Substitutions in a minibinder against the Lamiales pre-rRNA-processing protein TSR2 homolog

The target was the pre-rRNA-processing protein TSR2 homolog from Lamiales.

Target sequence: MNPAPTAEAAAQLQEGINLVLSRWTALRMAVENEWGGRTSAQKSQQFSRDIFHRLTQSKELYIHEVNNMLEEFMLSLNTEIEDGSIEEIAEKMMVMREECLQGNYDSVTTLKKTNVTSLSYCRQPGINDENDSSDDDDDDDDDDDDDMAGEN

Starting binder: QERLRLSREDLGLLLFYQYIVAPAARGLSAGAPVRVSLEEFREVLRRMDREEFRREARRYFPDF

Co-folded model of the target and the binder:
Amino acid sequence: MNPAPTAEAAAQLQEGINLVLSRWTALRMAVENEWGGRTSAQKSQQFSRDIFHRLTQSKELYIHEVNNMLEEFMLSLNTEIEDGSIEEIAEKMMVMREECLQGNYDSVTTLKKTNVTSLSYCRQPGINDENDSSDDDDDDDDDDDDDMAGEN
Amino acid sequence: QERLRLSREDLGLLLFYQYIVAPAARGLSAGAPVRVSLEEFREVLRRMDREEFRREARRYFPDF
């Protein structure tokens, strides 16, 4: 098919990339703490554009190429990621790419409507301390997270 | 070159430190993160009581 995306697909894909990266815990920590130096935020913004370019310039793109870009980028911020998130982020980007190139923006739309704050798992003011109840300090489970998912 | 290897546990501990412990120690509001350099994070990880931090971090990070 045509390799160049429509203007709408391009805008949706870039926005989806930005959302995925902004919710990537390891990247947020590296940027917030400037582990790549004082220009860490600018490096992250440029990386978002570099990934967008790579996702839209190739008719065939393999996920390991995206894995490599993510790994090299995080190394430029002095981090080696060992929590499995490189592969999760790469997969999200490949899915968004395929959907956007077909005019399907469901993943991006879901990201936009998900009310996830960067601190939702850190402390949830409206969630009640959770329920409970008990004073077992173990976590309670995760039903207090506002992860979207629709509940009820 | 100094690199930080970030396991899932280390990420959770750093989030707990950055958003909860360090602000409180500096008299700041919870949730207002303080910047944590690579060197500071390494020292925190070396000195913390991991089991106590893990238990406390789970109260703030249910998935931790």
């Amino acid at each position: 098919m045509n390799p160049a995306p429509t203007a709408e697909a391009a805008a949706q894909l870039q926005e989806g990339i930005n959302l995925v990266l902004s919710r990537w815990t390891a990247l947020r920590m590296a940027v917030e703490n400037e582990w790549g130096g004082r220009t860490s935020a600018q490096k992250s913004q440029q990386f978002s554009r570099d990934i967008f370019h790579r996702l839209t310039q190739s008719k065939e793109l393999y996920i390991h190429e995206v894995n490599n870009m993510l790994e090299e980028f995080m190394l430029s911020l002095n981090t080696e990621i060992e929590d499995g998130s490189i592969e999760e982020i790469a997969e999200k980007m490949m899915v968004m790419r395929e959907e956007c190139l077909q005019g399907n923006y469901d993943s991006v739309t879901t990201l936009k409507k998900t009310n996830v704050t960067s601190l939702s798992y850190c402390r949830q003011p409206g969630i009640n301390d959770e329920n409970d109840s008990s004073d077992d300090d173990d976590d309670d489970d995760d039903d207090d997270d506002d992860d979207m998912a629709g509940e009820n | 070159q100094e690199r930080l290897r970030l396991s899932r546990e280390d990420l959770g501990l750093l989030l707990f430190y950055q958003y909860i412990v360090a602000p409180a120690a500096r008299g700041l509001s919870a949730g207002a993160p303080v910047r944590v350099s690579l060197e500071e994070f390494r020292e925190v990880l070396r000195r913390m009581d991991r089991e106590e931090f893990r238990r406390e971090a789970r109260r703030y990070f249910p998935d931790f």

All structures were predicted, and each effect came from comparing the computed interfaces, with nothing measured.

Trial 1. L11I+L14S+R59A gave weaker predicted binding than the starting design, which stayed the parent. In the binder's first helix, L11 had rested against target A26 and D83, and L14 against target M29 and W35. Isoleucine kept only D83, serine merely grazed M29, and the binder shifted, its L6 coming off W35. Position 59 had no stable contact either way, so lost hydrophobic packing was the likeliest cause.

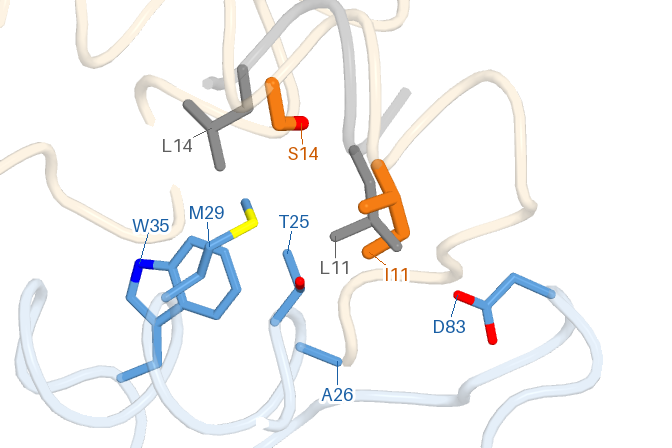
L11I+L14S near target T25, A26, M29, W35 and D83, with old side chains in gray, new ones in orange and target residues in blue. Each close-up shows one of several predicted models, with close polar atoms joined by dashes; the description keeps to bonds found in a majority of the models.

Trial 2. E2L+R5A+L14Y produced a large predicted loss. In the parent, E2 had brushed target N78, R5 had lain against target E80 and formed a salt bridge with E82, and L14 had covered target M29 and W35. The variant could not be placed reliably, so its contacts were unknown. Removing the charge or crowding the hydrophobic patch with a tyrosine could each have contributed.

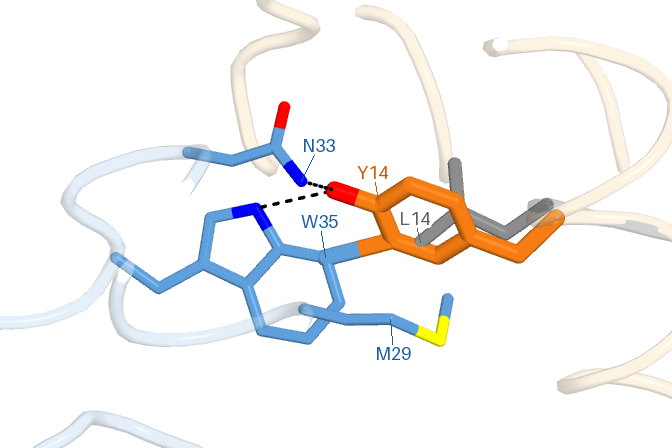
L14Y beside target M29, N33 and W35.

Trial 3. With Q1Y+R35Y+D63H, the design was expected to be a weaker binder. R35, in a binder loop, had made a hydrogen bond to the backbone of target E32 and a salt bridge with E34. Tyrosine leaned on E32 and N33 but replaced neither bond, which plausibly accounted for the loss. The other two substitutions, near the binder's ends, altered only marginal contacts.

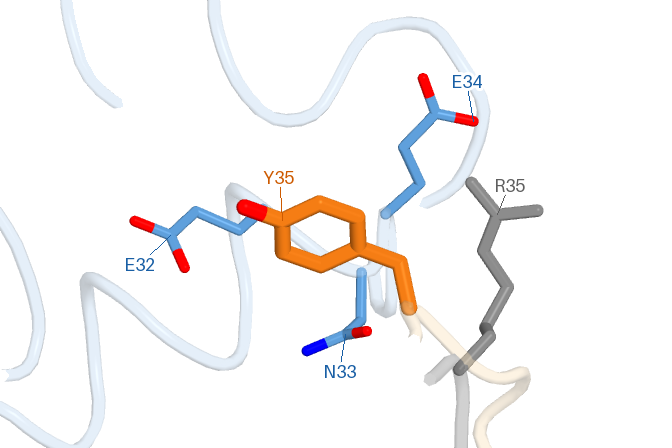
R35Y with target E32, N33 and E34.

Trial 4. D49N brought a predicted gain and was carried into the new parent. This binder loop position made no lasting contact with the target as either aspartate or asparagine, although the pose moved and binder F64 came to rest on target T25. Removing a negative charge may have helped against so acidic a target, but no direct contact explained the result.

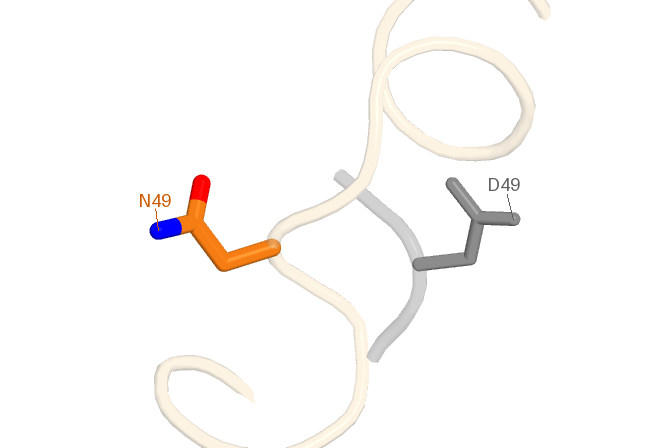
D49N, with the old binder laid onto the new pose and no target residue near enough to draw.

Trial 5. L38P weakened predicted binding. L38, in the binder's second helix, had reached both target W35 and N78, whereas proline touched only W35. The pose also changed, and binder F41 parted from target M29. Proline has a shorter reach and restricts the backbone, and either property could have disturbed the seating of this helix.

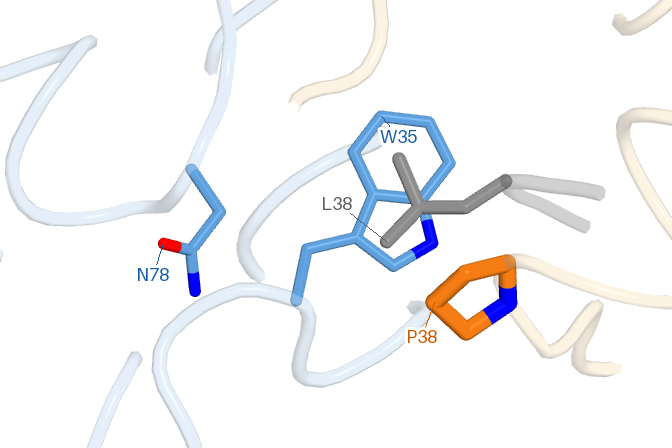
L38P next to target W35 and N78.

Trial 6. L15T led to a predicted loss. From the first helix, L15 had lain across target T25 and M29, while threonine scarcely reached M29. Binder F41 and F64 also lost their contacts with target N33 and T25, respectively, and a new salt bridge from binder R3 to target E80 did not compensate. A short, polar side chain probably covered this surface too poorly.

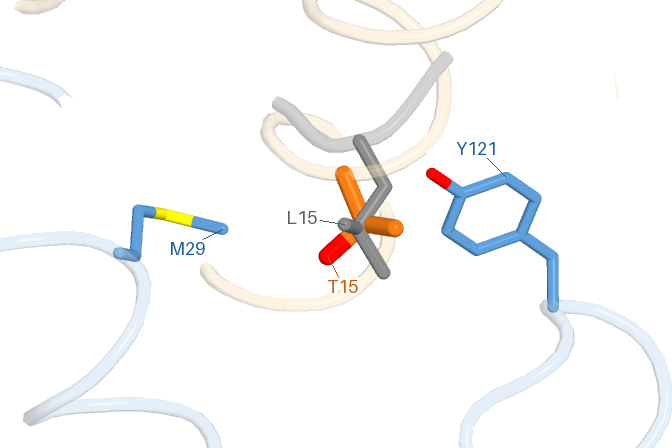
L15T near target M29 and Y121, with the old binder superposed on the new pose.

Trial 7. R3P strengthened predicted binding, and the variant became the parent. In the loop just before the binder's strand, arginine had contacted target L75 and N78. Proline kept both and added T79 and E80 on the target's strand. Its compact ring seemed to fit more closely, and its rigidity may have steadied the point where the two strands began to pair.

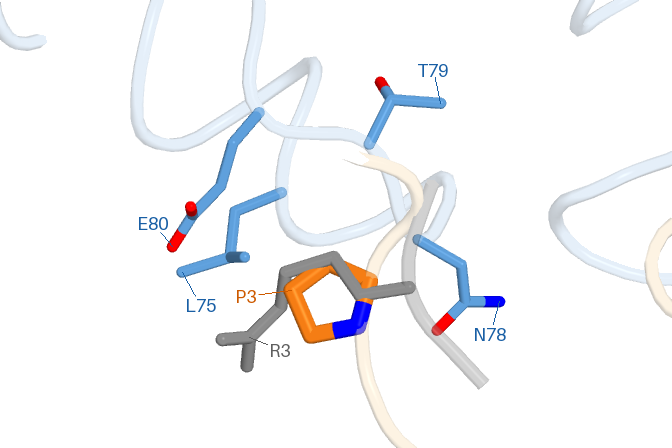
R3P against target L75, N78, T79 and E80.

Trial 8. R5Q+L6F+L38P made predicted binding much weaker. Glutamine at binder position 5 offered a hydrogen bond to target E80 in place of salt bridges with E80 and E82. F6 reached target A26 but lost the backbone hydrogen bond to E80, suggesting that the larger ring strained the strand pairing. P38 again gave up target N78, as did binder P3. The loss could not be assigned to any one substitution.

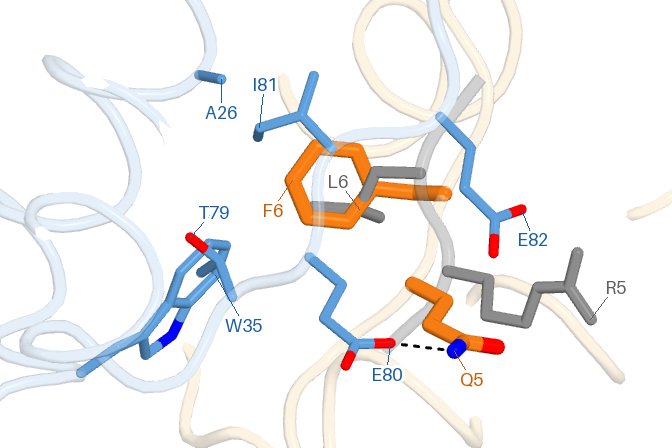
R5Q+L6F among target A26, W35 and T79 to E82, with the old binder laid onto the new pose.

Trial 9. The R5F+L14M+F41I variant was expected to be a far weaker binder. The parent's R5 had paired with target E80 and E82, L14 had touched target M29, and F41 had sat against target M29, N33 and W35. No trustworthy arrangement emerged for the variant. Phenylalanine could not have supplied the salt bridges, but two packing residues changed with it, so the cause remained open.

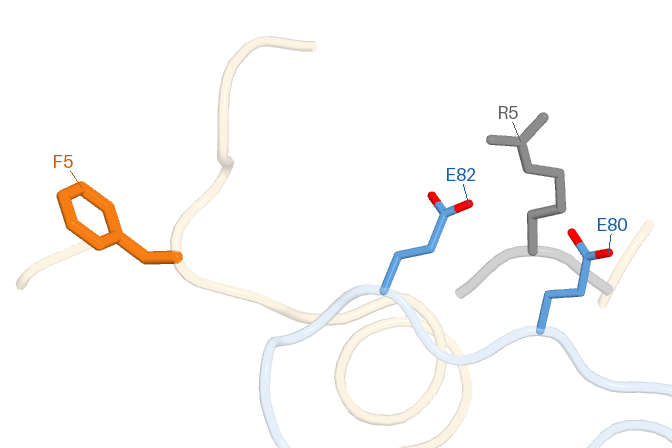
R5F by target E80 and E82, with the variant laid onto the parent's pose.

Trial 10. L38P, now on the parent carrying P3, resulted in a predicted loss. Proline once more held target W35 without reaching N78, and binder Y60 lost its contact with target Q124. Seeing the same local change in two backgrounds supported the idea that leucine was useful because it spanned W35 and N78.

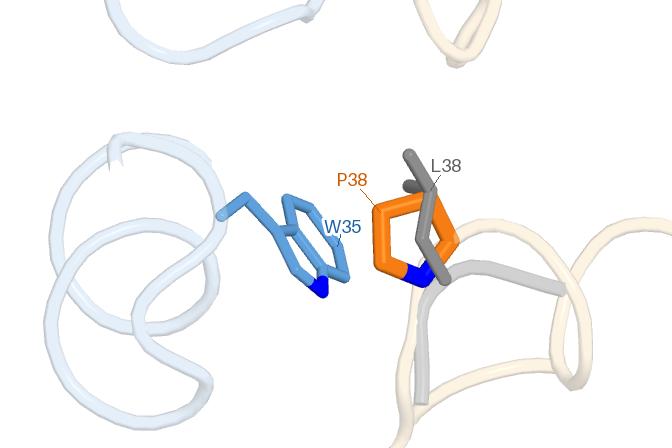
L38P beside target W35, with the old binder superposed on the new pose.

Trial 11. S7T+V36H+F41M yielded a predicted gain, and all three substitutions entered the parent. In the binder's loop, H36 kept the backbone hydrogen bond to target N33 and restored one to W35 that the starting design had made. M41 touched only W35, where phenylalanine had also met M29 and N33, and position 7 remained at the fringe of target E82 and D83. Binder L6, L11 and Y19 each lost some packing. The restored bond may have helped, but the contacts explained the gain only partly.

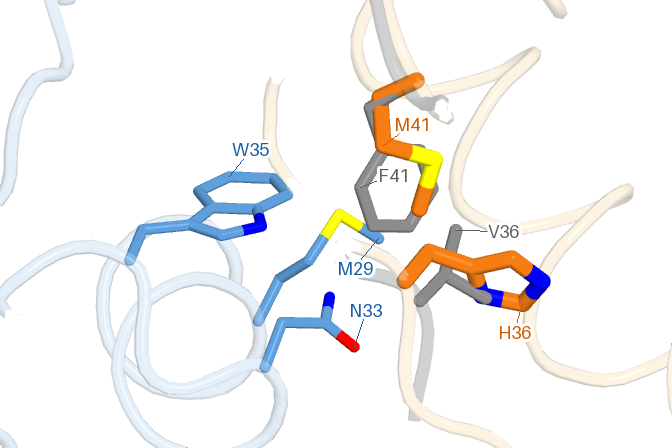
V36H+F41M with target M29, N33 and W35.

Trial 12. R5K left predicted binding about the same, and the parent kept its arginine. Lysine still lay against target E82 but lost the salt bridge and the contact with E80. Meanwhile binder R8 gained a hydrogen bond to the backbone of target D83, and binder R35 met target E34. These additions, or the retained positive charge, may have made up the difference.

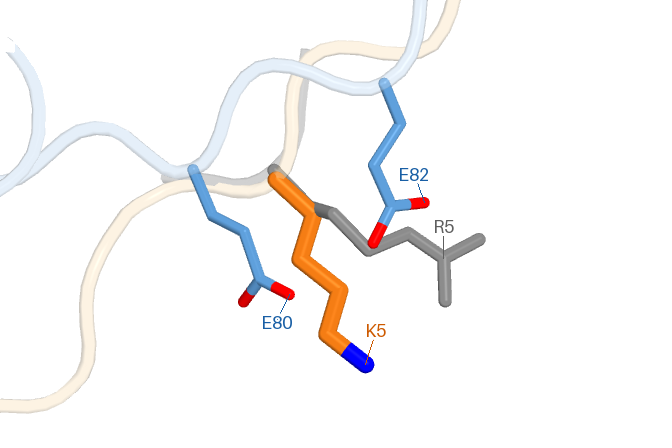
R5K alongside target E80 and E82.

Trial 13. L4E+R5Y+R59K caused a large predicted loss. Binder L4 had packed against target W35 while its backbone bonded to N78 and E80. Glutamate did none of this, and the neighboring P3 came away from target L75, N78 and T79. Y5 lay along target E80 to E82 without a salt bridge, and K59 only skimmed target P125. The front of the strand appeared to have peeled off, perhaps because an acid suited neither the tryptophan nor the nearby glutamates, and new contacts from binder L6 and R8 did not offset it.

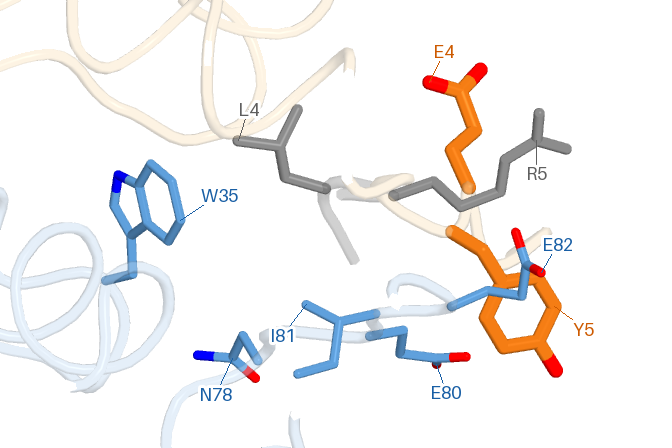
L4E+R5Y near target W35, N78, E80, I81 and E82.

Trial 14. After F61E, predicted binding was weaker. F61, in the binder's C-terminal loop, had rested on target C122, whereas glutamate found no stable partner and the pose shifted. Both the lost hydrophobic contact and the extra negative charge were plausible causes.

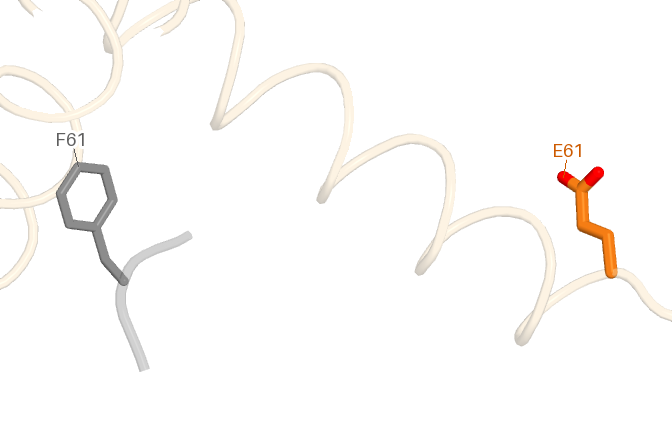
F61E, with the old binder laid onto the new pose and no target residue close enough to show.

Trial 15. P33R+H36Y+M41F gave much weaker predicted binding. Locally, little looked amiss: binder R33 gained a salt bridge with target E32, Y36 kept the backbone bonds to target N33 and W35, and F41 added target M29 to its contact with W35. The binder moved, however, bringing its R8 and L11 against target Y121. Removing the proline might have loosened the loop, but the contacts did not account for the loss.

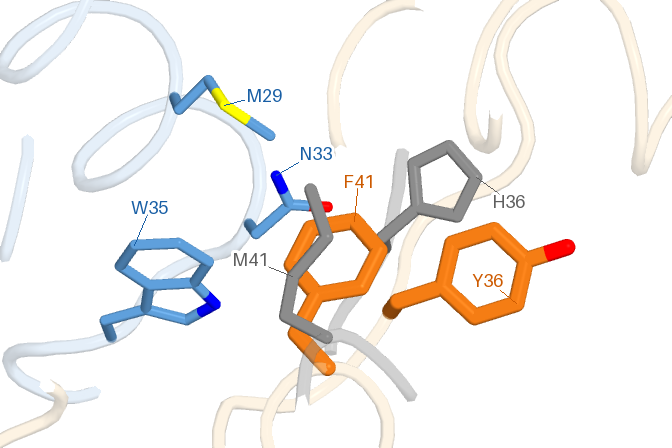
H36Y+M41F beside target M29, N33 and W35.

Trial 16. T7R made no appreciable difference to predicted binding and was not kept. Like threonine, arginine in this binder loop only brushed target E82 and D83, forming no salt bridge, while binder F64 picked up target T25. Simply placing a positive charge near these acids was apparently not enough.

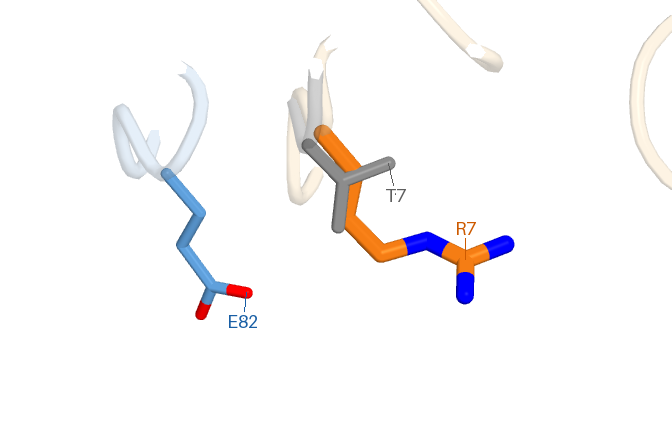
T7R next to target E82.

Trial 17. With R35N, predicted binding was essentially unchanged, so the parent stood. Asparagine preserved both the hydrogen bond to the backbone of target E32 and the packing against N33. Elsewhere, binder R8 bonded to the backbone of target D83, and binder Q18 met target M29. Arginine had no salt bridge to target E34 in this parent, which may explain why a neutral hydrogen-bonding residue served equally well.

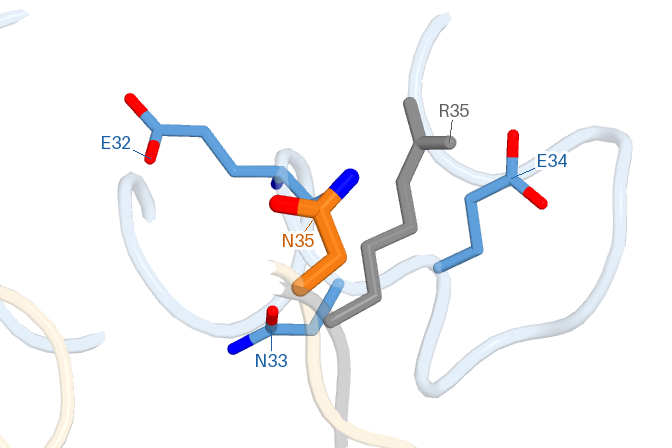
R35N with target E32, N33 and E34.

Trial 18. L4Y was expected to make a much weaker binder. The binder's backbone still bonded to target N78 and E80, but tyrosine lost leucine's packing against target W35, and a new contact between binder R35 and target E34 did not make up for it. As a lone substitution, this suggested that strand pairing was insufficient without a well-fitting side chain against the tryptophan.

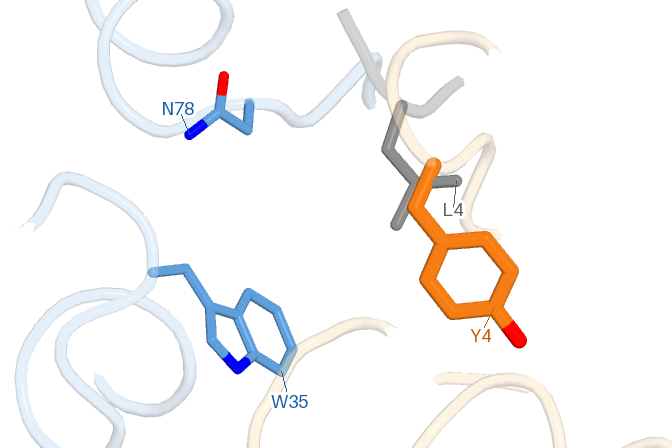
L4Y near target W35 and N78.

The best design was the parent established in trial 11. It carried R3P+S7T+V36H+F41M+D49N and had a confidently modelled interface, with predicted binding far stronger than at the start.

Final binder: QEPLRLTREDLGLLLFYQYIVAPAARGLSAGAPVRHSLEEMREVLRRMNREEFRREARRYFPDF

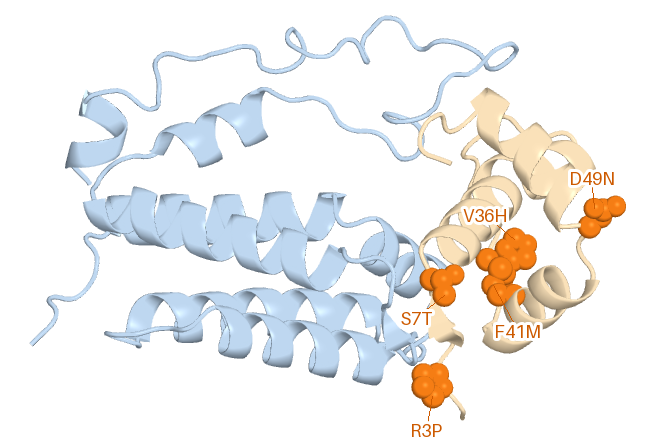
The final complex, with the target in pale blue, the binder in pale orange and side chains that differ from the start as orange spheres.

The predictions favored a binder whose residues 4 to 6 paired, backbone to backbone, with the target from N78 to D83. That strand did best with proline leading into it at position 3, leucine at 4 against target W35, and arginine or lysine at 5 beside target E82, while L6 covered target T79 and I81. Hydrophobic side chains carried much of the rest: binder L11, L14 and L15 over target T25 and M29, L38 across target W35 and N78, and F61 on target C122.

At target E32 and N33 the modelled interface relied on hydrogen bonds, from the untested binder Q18 and Y19, from arginine or asparagine at 35, and from the backbone at 36. Neutral asparagine was preferred to aspartate at binder position 49, while T7, H36 and M41 were supported only as a group. The predictions argued against tyrosine at 4, threonine at 15, proline at 38 and glutamate at 61. Less certainly, because other substitutions came with them, they also disfavored an acid at 4, an uncharged residue at 5 and replacements for L14.